Design review of a nanobody against a Brevibacillus core-binding (CB) domain-containing protein

Target sequence: MVEAQNALNKGTYIEPSKMTYIDFMHNWLEDKKTTVKARTLEFYSFLVERHILPTIGGMELSKITSRDIQSLYNSLKEAGNLSDENIRKVHTIINDSLDKAFRWEMIAKNPASLVDSPKVSRKEIVVWDENEIQQF

Starting nanobody (VHH): EVQLVESGGGLVQPGGSLRLSCAASGYWSAIFKIGWYRQAPGKGREFVAAIFRYGFSIYADSVKGRFTISRDNSKNTVYLQMNSLRAEDTAVYYCAAQEDFDEDDDYWGQGTQVTVSS

Folding the sequences together gives this model.
Amino acid sequence: MVEAQNALNKGTYIEPSKMTYIDFMHNWLEDKKTTVKARTLEFYSFLVERHILPTIGGMELSKITSRDIQSLYNSLKEAGNLSDENIRKVHTIINDSLDKAFRWEMIAKNPASLVDSPKVSRKEIVVWDENEIQQF
Amino acid sequence: EVQLVESGGGLVQPGGSLRLSCAASGYWSAIFKIGWYRQAPGKGREFVAAIFRYGFSIYADSVKGRFTISRDNSKNTVYLQMNSLRAEDTAVYYCAAQEDFDEDDDYWGQGTQVTVSS
Repeated sequence: MVEAQNALNKGTYIEPSKMTYIDFMHNWLEDKKTTVKARTLEFYSFLVERHILPTIGGMELSKITSRDIQSLYNSLKEAGNLSDENIRKVHTIINDSLDKAFRWEMIAKNPASLVDSPKVSRKEIVVWDENEIQQF
Repeated sequence: EVQLVESGGGLVQPGGSLRLSCAASGYWSAIFKIGWYRQAPGKGREFVAAIFRYGFSIYADSVKGRFTISRDNSKNTVYLQMNSLRAEDTAVYYCAAQEDFDEDDDYWGQGTQVTVSS
């Protein structure tokens, strides 16, 4: 673990245009191990592995566009296997991860920053927020 | 439906190593997460390690640095390499698989005994 982190930090890193989103997201999840509870990490890993990586995981990080991200959200909504609330959490994960990539200058802009997440029904939002926190 | 069969348990001295195997039969491609739990006598079942479809893995704090989980998709098998074993690692180890983030979809093996004693 330390050796991989040191490589990223010391500029021996492969050019950002060649890194795939899968590789980036595993690093992002690894960093989350120290900042979130284990159940929350499991939930993030579920959303990433089941709903994000199958479509855009093989793409080079620098080639992911806002249209690719919007298309992913449309496909998730059309499939109906994930609630609008959880599609919004998918957006939060993609946006937060690509913002980190932008801040570390691995991409020139965050393609998720201007993509709207699907609407969420306004019903007992307080209950859902507490449930999200408690779901580990 | 998925069936899980554990193997590789046994008696080992403290500091020793064992490699557990979990062979899955049935619809392997439906499994999103597979991993290991353990239960010592008189205690509840506790999480040990899990590995996801694309290779991300998570570990309980008590086993980090000593245990390594891996998967071989060609054999539909998950392995738990247990190094630097301690008496507190003594337990029945269960393989468990999940198709979705839902407790109702879990599959469990029958368990394999690991005993660490001098």

The site was a helical surface of the target where nonpolar residues such as L29, L41, F43 and F46 lay among the charges of K33, R39, E42, E49 and R50. Numbering is sequential along each chain rather than by an antibody scheme. All structures and outcomes here were computed, and none was measured.

In the starting binder, CDR1 placed F32 against target F46 and used its own K33 for a salt bridge to target E42. CDR2 supplied a largely aromatic patch through F52, Y54, F56 and I58. In CDR3, F101 lay among target R39, E42, F43 and F46.

Consider the first step, E99L/D100E in CDR3. Relative to the starting design, predicted affinity was neither raised nor lowered appreciably. L99 lost the backbone hydrogen bond that E99 had made with target R50, but E100 took it up, and binder E103 gained a salt bridge there. Meanwhile, binder F101 lost its packing against target R39, E42 and F43. Gains and losses may have cancelled, and the start remained the running best.

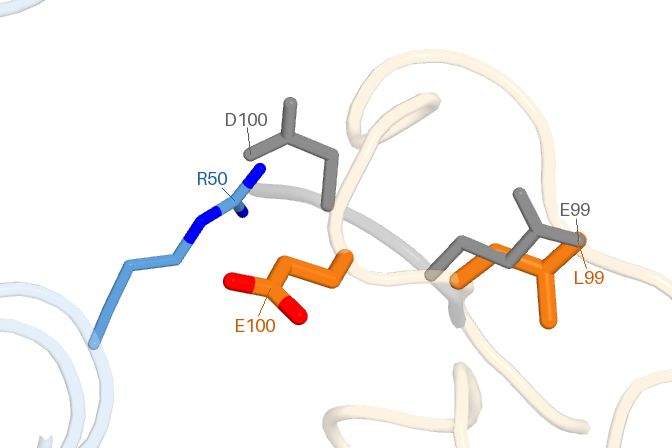
E99L/D100E beside target R50, with the old binder laid onto the new pose, old side chains in gray, new ones in orange and target residues in blue. These views use one predicted model apiece and draw its polar contacts as dashes; the discussion ignores those that don't recur across predictions.

By the model's reckoning, the K33A/F56I/I58F variant was a weaker binder than the running best. Alanine removed the charge that had paired with target E42. In CDR2, F56 had rested on target L29, K33, L41 and S45, and I58 on target L41. The variant could not be placed reliably, so its new contacts were unknown.

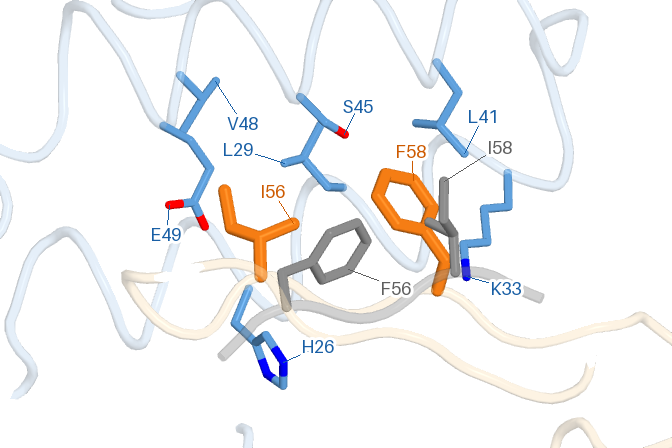
F56I and I58F with target L29, K33, L41 and S45.

Relative to the running best, F32L/Y54H weakened the predicted association with the target. Leucine removed the ring that had met target F46, while histidine put a smaller, more polar ring where Y54 had lain against target E49 and L53. Reduced nonpolar contact was a plausible cause, though no dependable pose supported it.

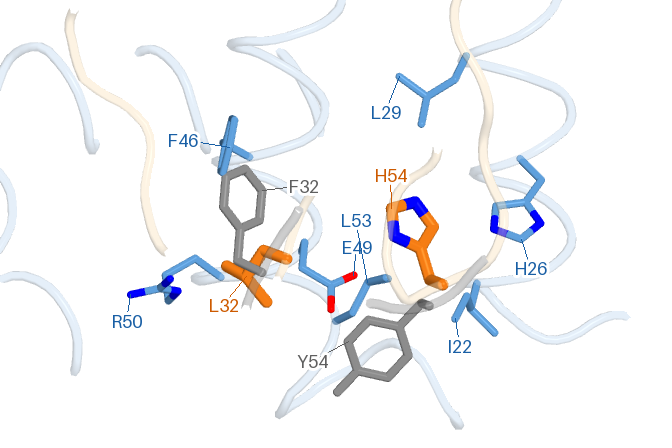
F32L/Y54H with target F46, E49, R50 and L53.

All told, the K33A/Y54L/F56I variant was predicted to bind the target far more weakly. It gave up the salt bridge to target E42 and exchanged two CDR2 rings for smaller aliphatic side chains. Its placement was uncertain, and this step alone could not separate the change in charge from the change in shape.

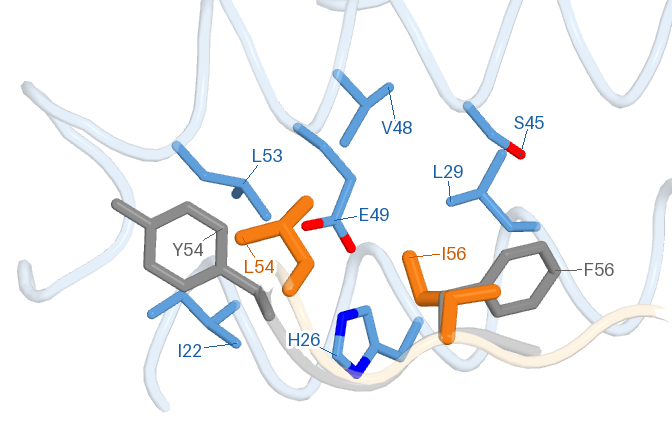
Y54L and F56I laid onto the earlier pose, near target H26, L29, E49 and L53.

When introduced into this binder, Y54H/D100Y greatly impaired computed binding. Histidine again replaced the tyrosine beside target E49 and L53, and a bulky ring replaced D100, which had only grazed target F46 and R50. No convincing complex emerged. Both Y54H variants had fared poorly, but each carried a second substitution.

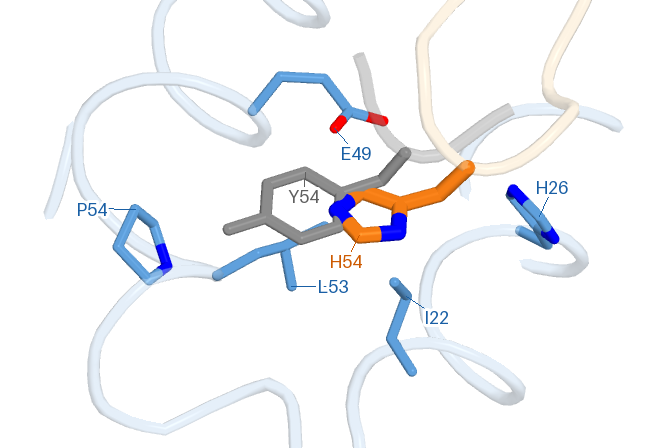
Y54H with target I22, H26, E49, L53 and P54.

Consider Y54K/G55A in CDR2. Relative to the running best, predicted affinity was sharply lowered. Lysine might in principle have paired with target E49, but no trustworthy pose showed this. Its charge may have been ill-suited to the surface around target L53, or the added methyl at binder position 55 may have strained the loop.

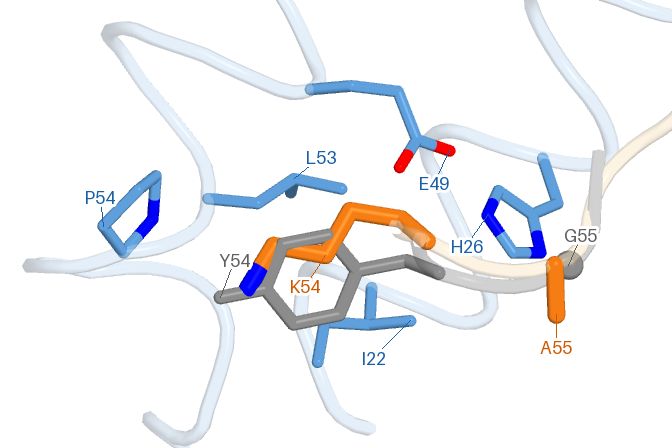
Y54K/G55A laid onto the earlier pose, near target H26, E49 and L53.

By the model's reckoning, K33S/R53Q/D100E was a much weaker binder than the running best. Binder R53 and D100 had made only marginal contact, whereas binder K33 had paired with target E42. The lost lysine was therefore the likeliest cause, although the variant's contacts could not be resolved.

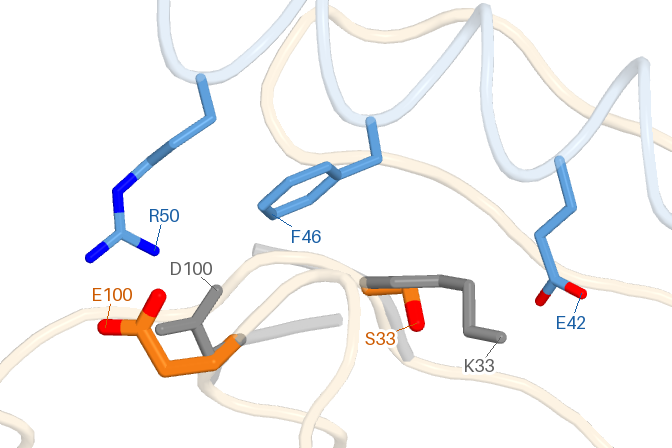
K33S and D100E laid onto the earlier pose, with target E42, F46 and R50.

Relative to the running best, still the starting design, Y54L/F56I greatly strengthened the predicted association. L54 kept the tyrosine's packing on target E49 and L53 and added V48, while its backbone hydrogen bond moved from target E49 to H26. I56 retained target L29 and L41 but traded K33 and S45 for H26 and E30. Binder A30 also gained a backbone hydrogen bond to target R50, suggesting that the smaller side chains let the loops settle differently.

This variant became the running best. It differed from the much poorer K33A/Y54L/F56I only in keeping binder K33, which isolated that lysine as important to the prediction.

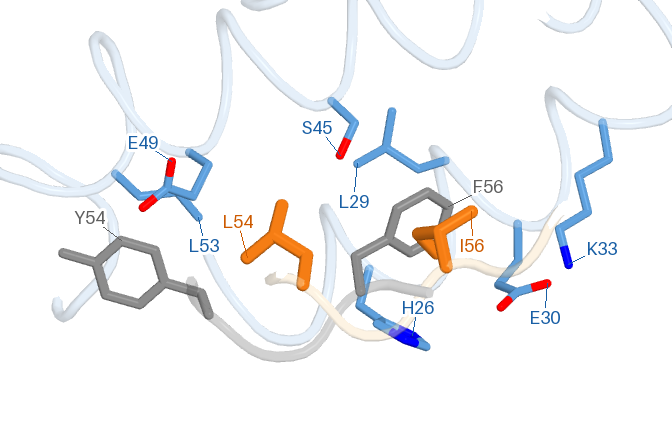
Y54L/F56I with target H26, L29, E30, E49 and L53.

All told, adding I58F/D100E gave a variant expected to bind far more weakly than the new running best. F58 packed against target A38 and L41, which isoleucine had scarcely reached, and position 100 traded packing on target F46 for a salt bridge with R50. However, binder A30 lost its bond to target R50, binder F52 left target L41, and binder L54 left target V48. The local gains apparently came at the expense of the wider fit.

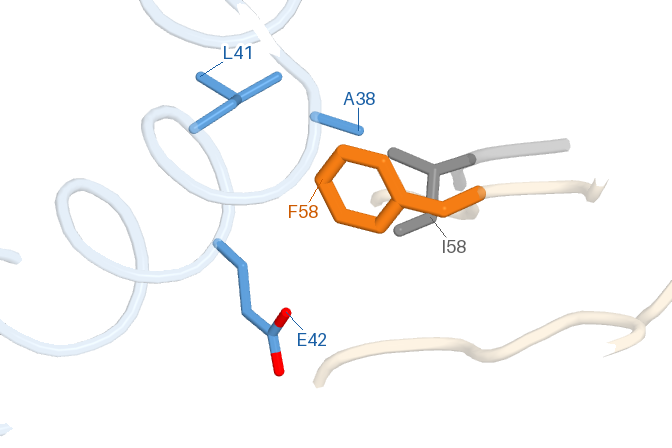
I58F with target A38, L41 and E42.

When introduced into the running best, A30S/K33L/R53Q severely impaired modelled binding. Binder K33 and R53 had formed salt bridges with target E42 and E49, respectively, and both charges were removed. Serine also altered the residue whose backbone bonded to target R50. The pose was uncertain, but the result was consistent with a need for the lysine.

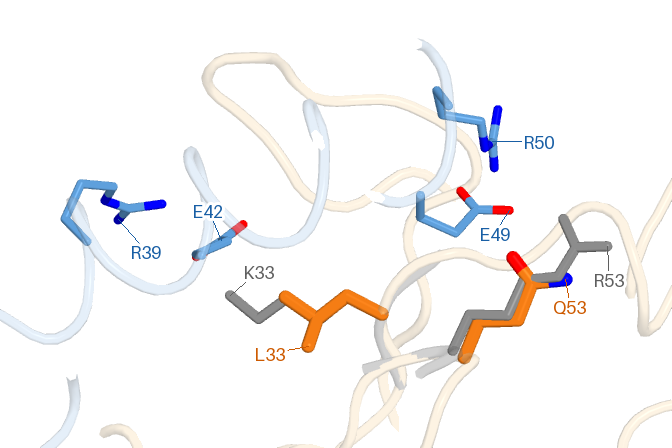
K33L and R53Q laid onto the earlier pose, with target R39, E42, E49 and R50.

Consider I56L/D100N/F101W. Relative to the running best, predicted affinity fell steeply. L56 lost target H26 and L29 while gaining target K33, and N100 drew back from target F46. W101 met the same residues as the phenylalanine had, despite its larger ring. Binder F32 and K33 also lost packing on target E42, so the cost may have been spread across the interface.

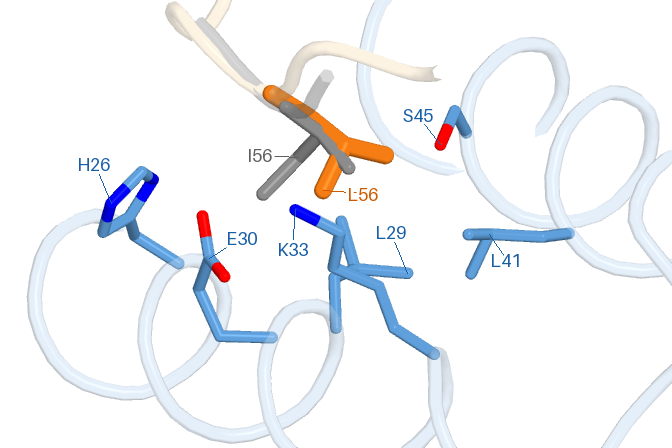
I56L with target H26, L29, E30, K33 and L41.

By the model's reckoning, F52T/R53Q/I58F was a far stronger binder than the running best, which it replaced. F52 had lain on target L41, E42 and S45; the small, polar T52 instead hydrogen-bonded to target E49, while F58 now covered target L41 and E42. Q53 exchanged the arginine's salt bridge with target E49 for a backbone hydrogen bond and removed a positive charge near target R50. Binder L54 lost target V48 but gained packing on I22 and H26 and a backbone bond to E49.

I58F had appeared in poorer variants that retained F52, so shrinking position 52 may have made room for the new ring. No variant isolated any of the three substitutions.

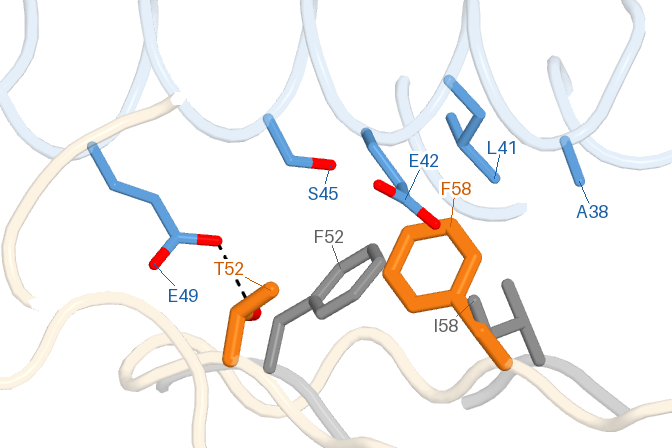
F52T and I58F with target L41, E42, S45 and E49.

Relative to this running best, S29F/A30S/K33L in CDR1 greatly weakened the computed association. It put a large ring where S29 had only brushed target R50, altered neighbouring A30, and again removed the salt bridge to target E42. Without a reliable pose, the effects at positions 29 and 30 could not be distinguished from the loss of the lysine.

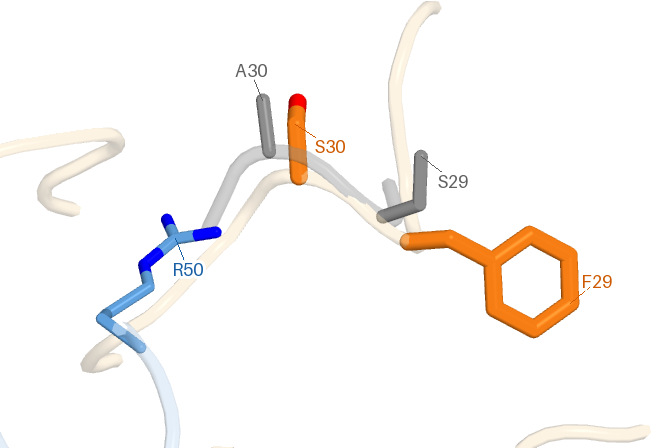
S29F and A30S laid onto the earlier pose, beside target R50.

All told, the E99L/D100E/D104P variant was predicted to bind about as well as the running best, and it was not carried forward. L99 kept the backbone bond to target R50, an interaction that needs no acidic side chain. E100 largely lost contact with target F46, while binder D102 gained a salt bridge to target R39. Position 104 had no consistent contact before or after.

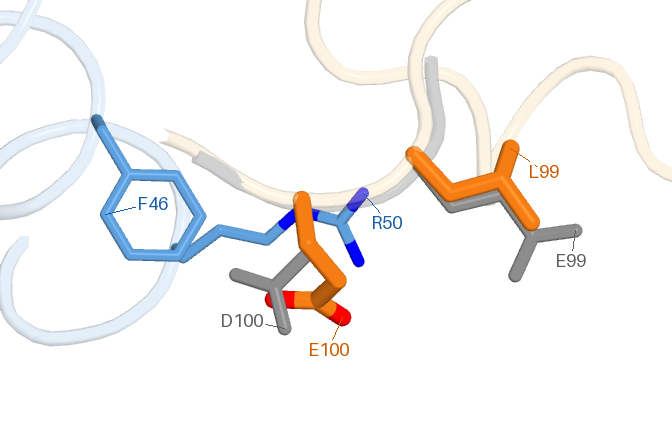
E99L and D100E with target F46 and R50.

When introduced into the running best, F32W/T52P/F58K badly impaired predicted binding. Tryptophan enlarged the ring that had lain on target S45 and F46, proline removed the hydroxyl available to target E49, and lysine replaced the ring over target L41 and E42. Any of these could have hurt, and the modelled complex was too uncertain to say which.

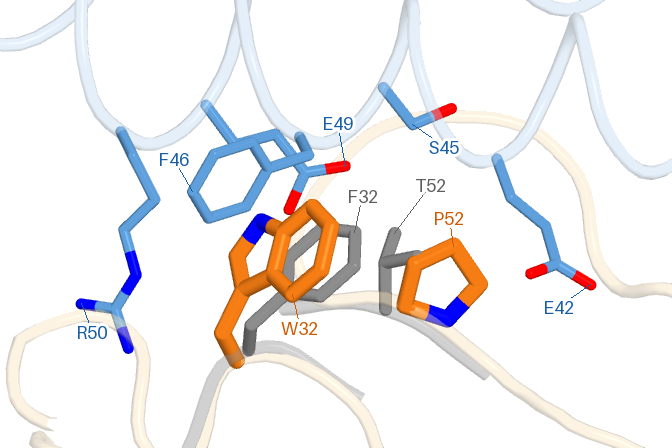
F32W and T52P laid onto the earlier pose, near target S45, F46 and E49.

Consider F32V/L54V/F58S. Relative to the running best, expected affinity was greatly lowered. All three substitutions shortened side chains that had packed on the target, at F46, around I22 and L53, and at L41, respectively. No secure pose was found, but the replacements were plausibly too small to cover those surfaces.

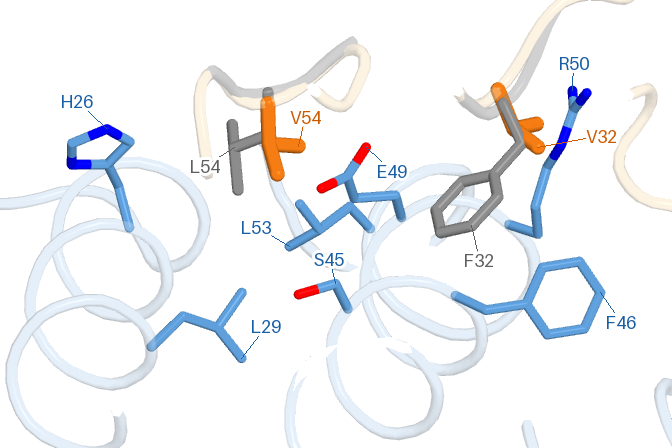
F32V and L54V laid onto the earlier pose, near target H26, F46, E49 and L53.

The best design overall carried F52T/R53Q/Y54L/F56I/I58F, all in CDR2. Its interface was modelled with confidence, and it was predicted to bind far more strongly than the start.

Final sequence: EVQLVESGGGLVQPGGSLRLSCAASGYWSAIFKIGWYRQAPGKGREFVAAITQLGISFYADSVKGRFTISRDNSKNTVYLQMNSLRAEDTAVYYCAAQEDFDEDDDYWGQGTQVTVSS

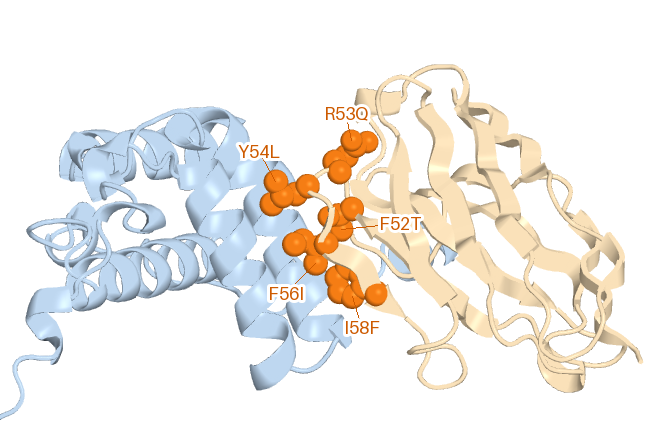
The whole final complex, with the target in pale blue, the binder in pale orange and side chains that differ from the start as orange spheres.

For this target, the predictions most clearly favored a lysine at binder position 33, opposite target E42. In CDR2 they favored the aliphatic pair L54 and I56, the first against target I22, H26 and L53 and the second against target L29, E30 and L41. They also favored, as a set, neutral polar T52 and Q53 near target E49 and aromatic F58 over target L41. The best design retained phenylalanines at binder positions 32 and 101 against target F46, hydrogen bonding from binder S57 to target K33, and backbone bonds from binder A30 and E99 to target R50.

Binder positions 99, 100 and 104 tolerated E99L/D100E/D104P without a predicted gain. The predictions argued against removing binder K33 and, on the weaker evidence of combined substitutions, against replacing F32, putting histidine, lysine or valine at 54, or introducing F58 while F52 remained.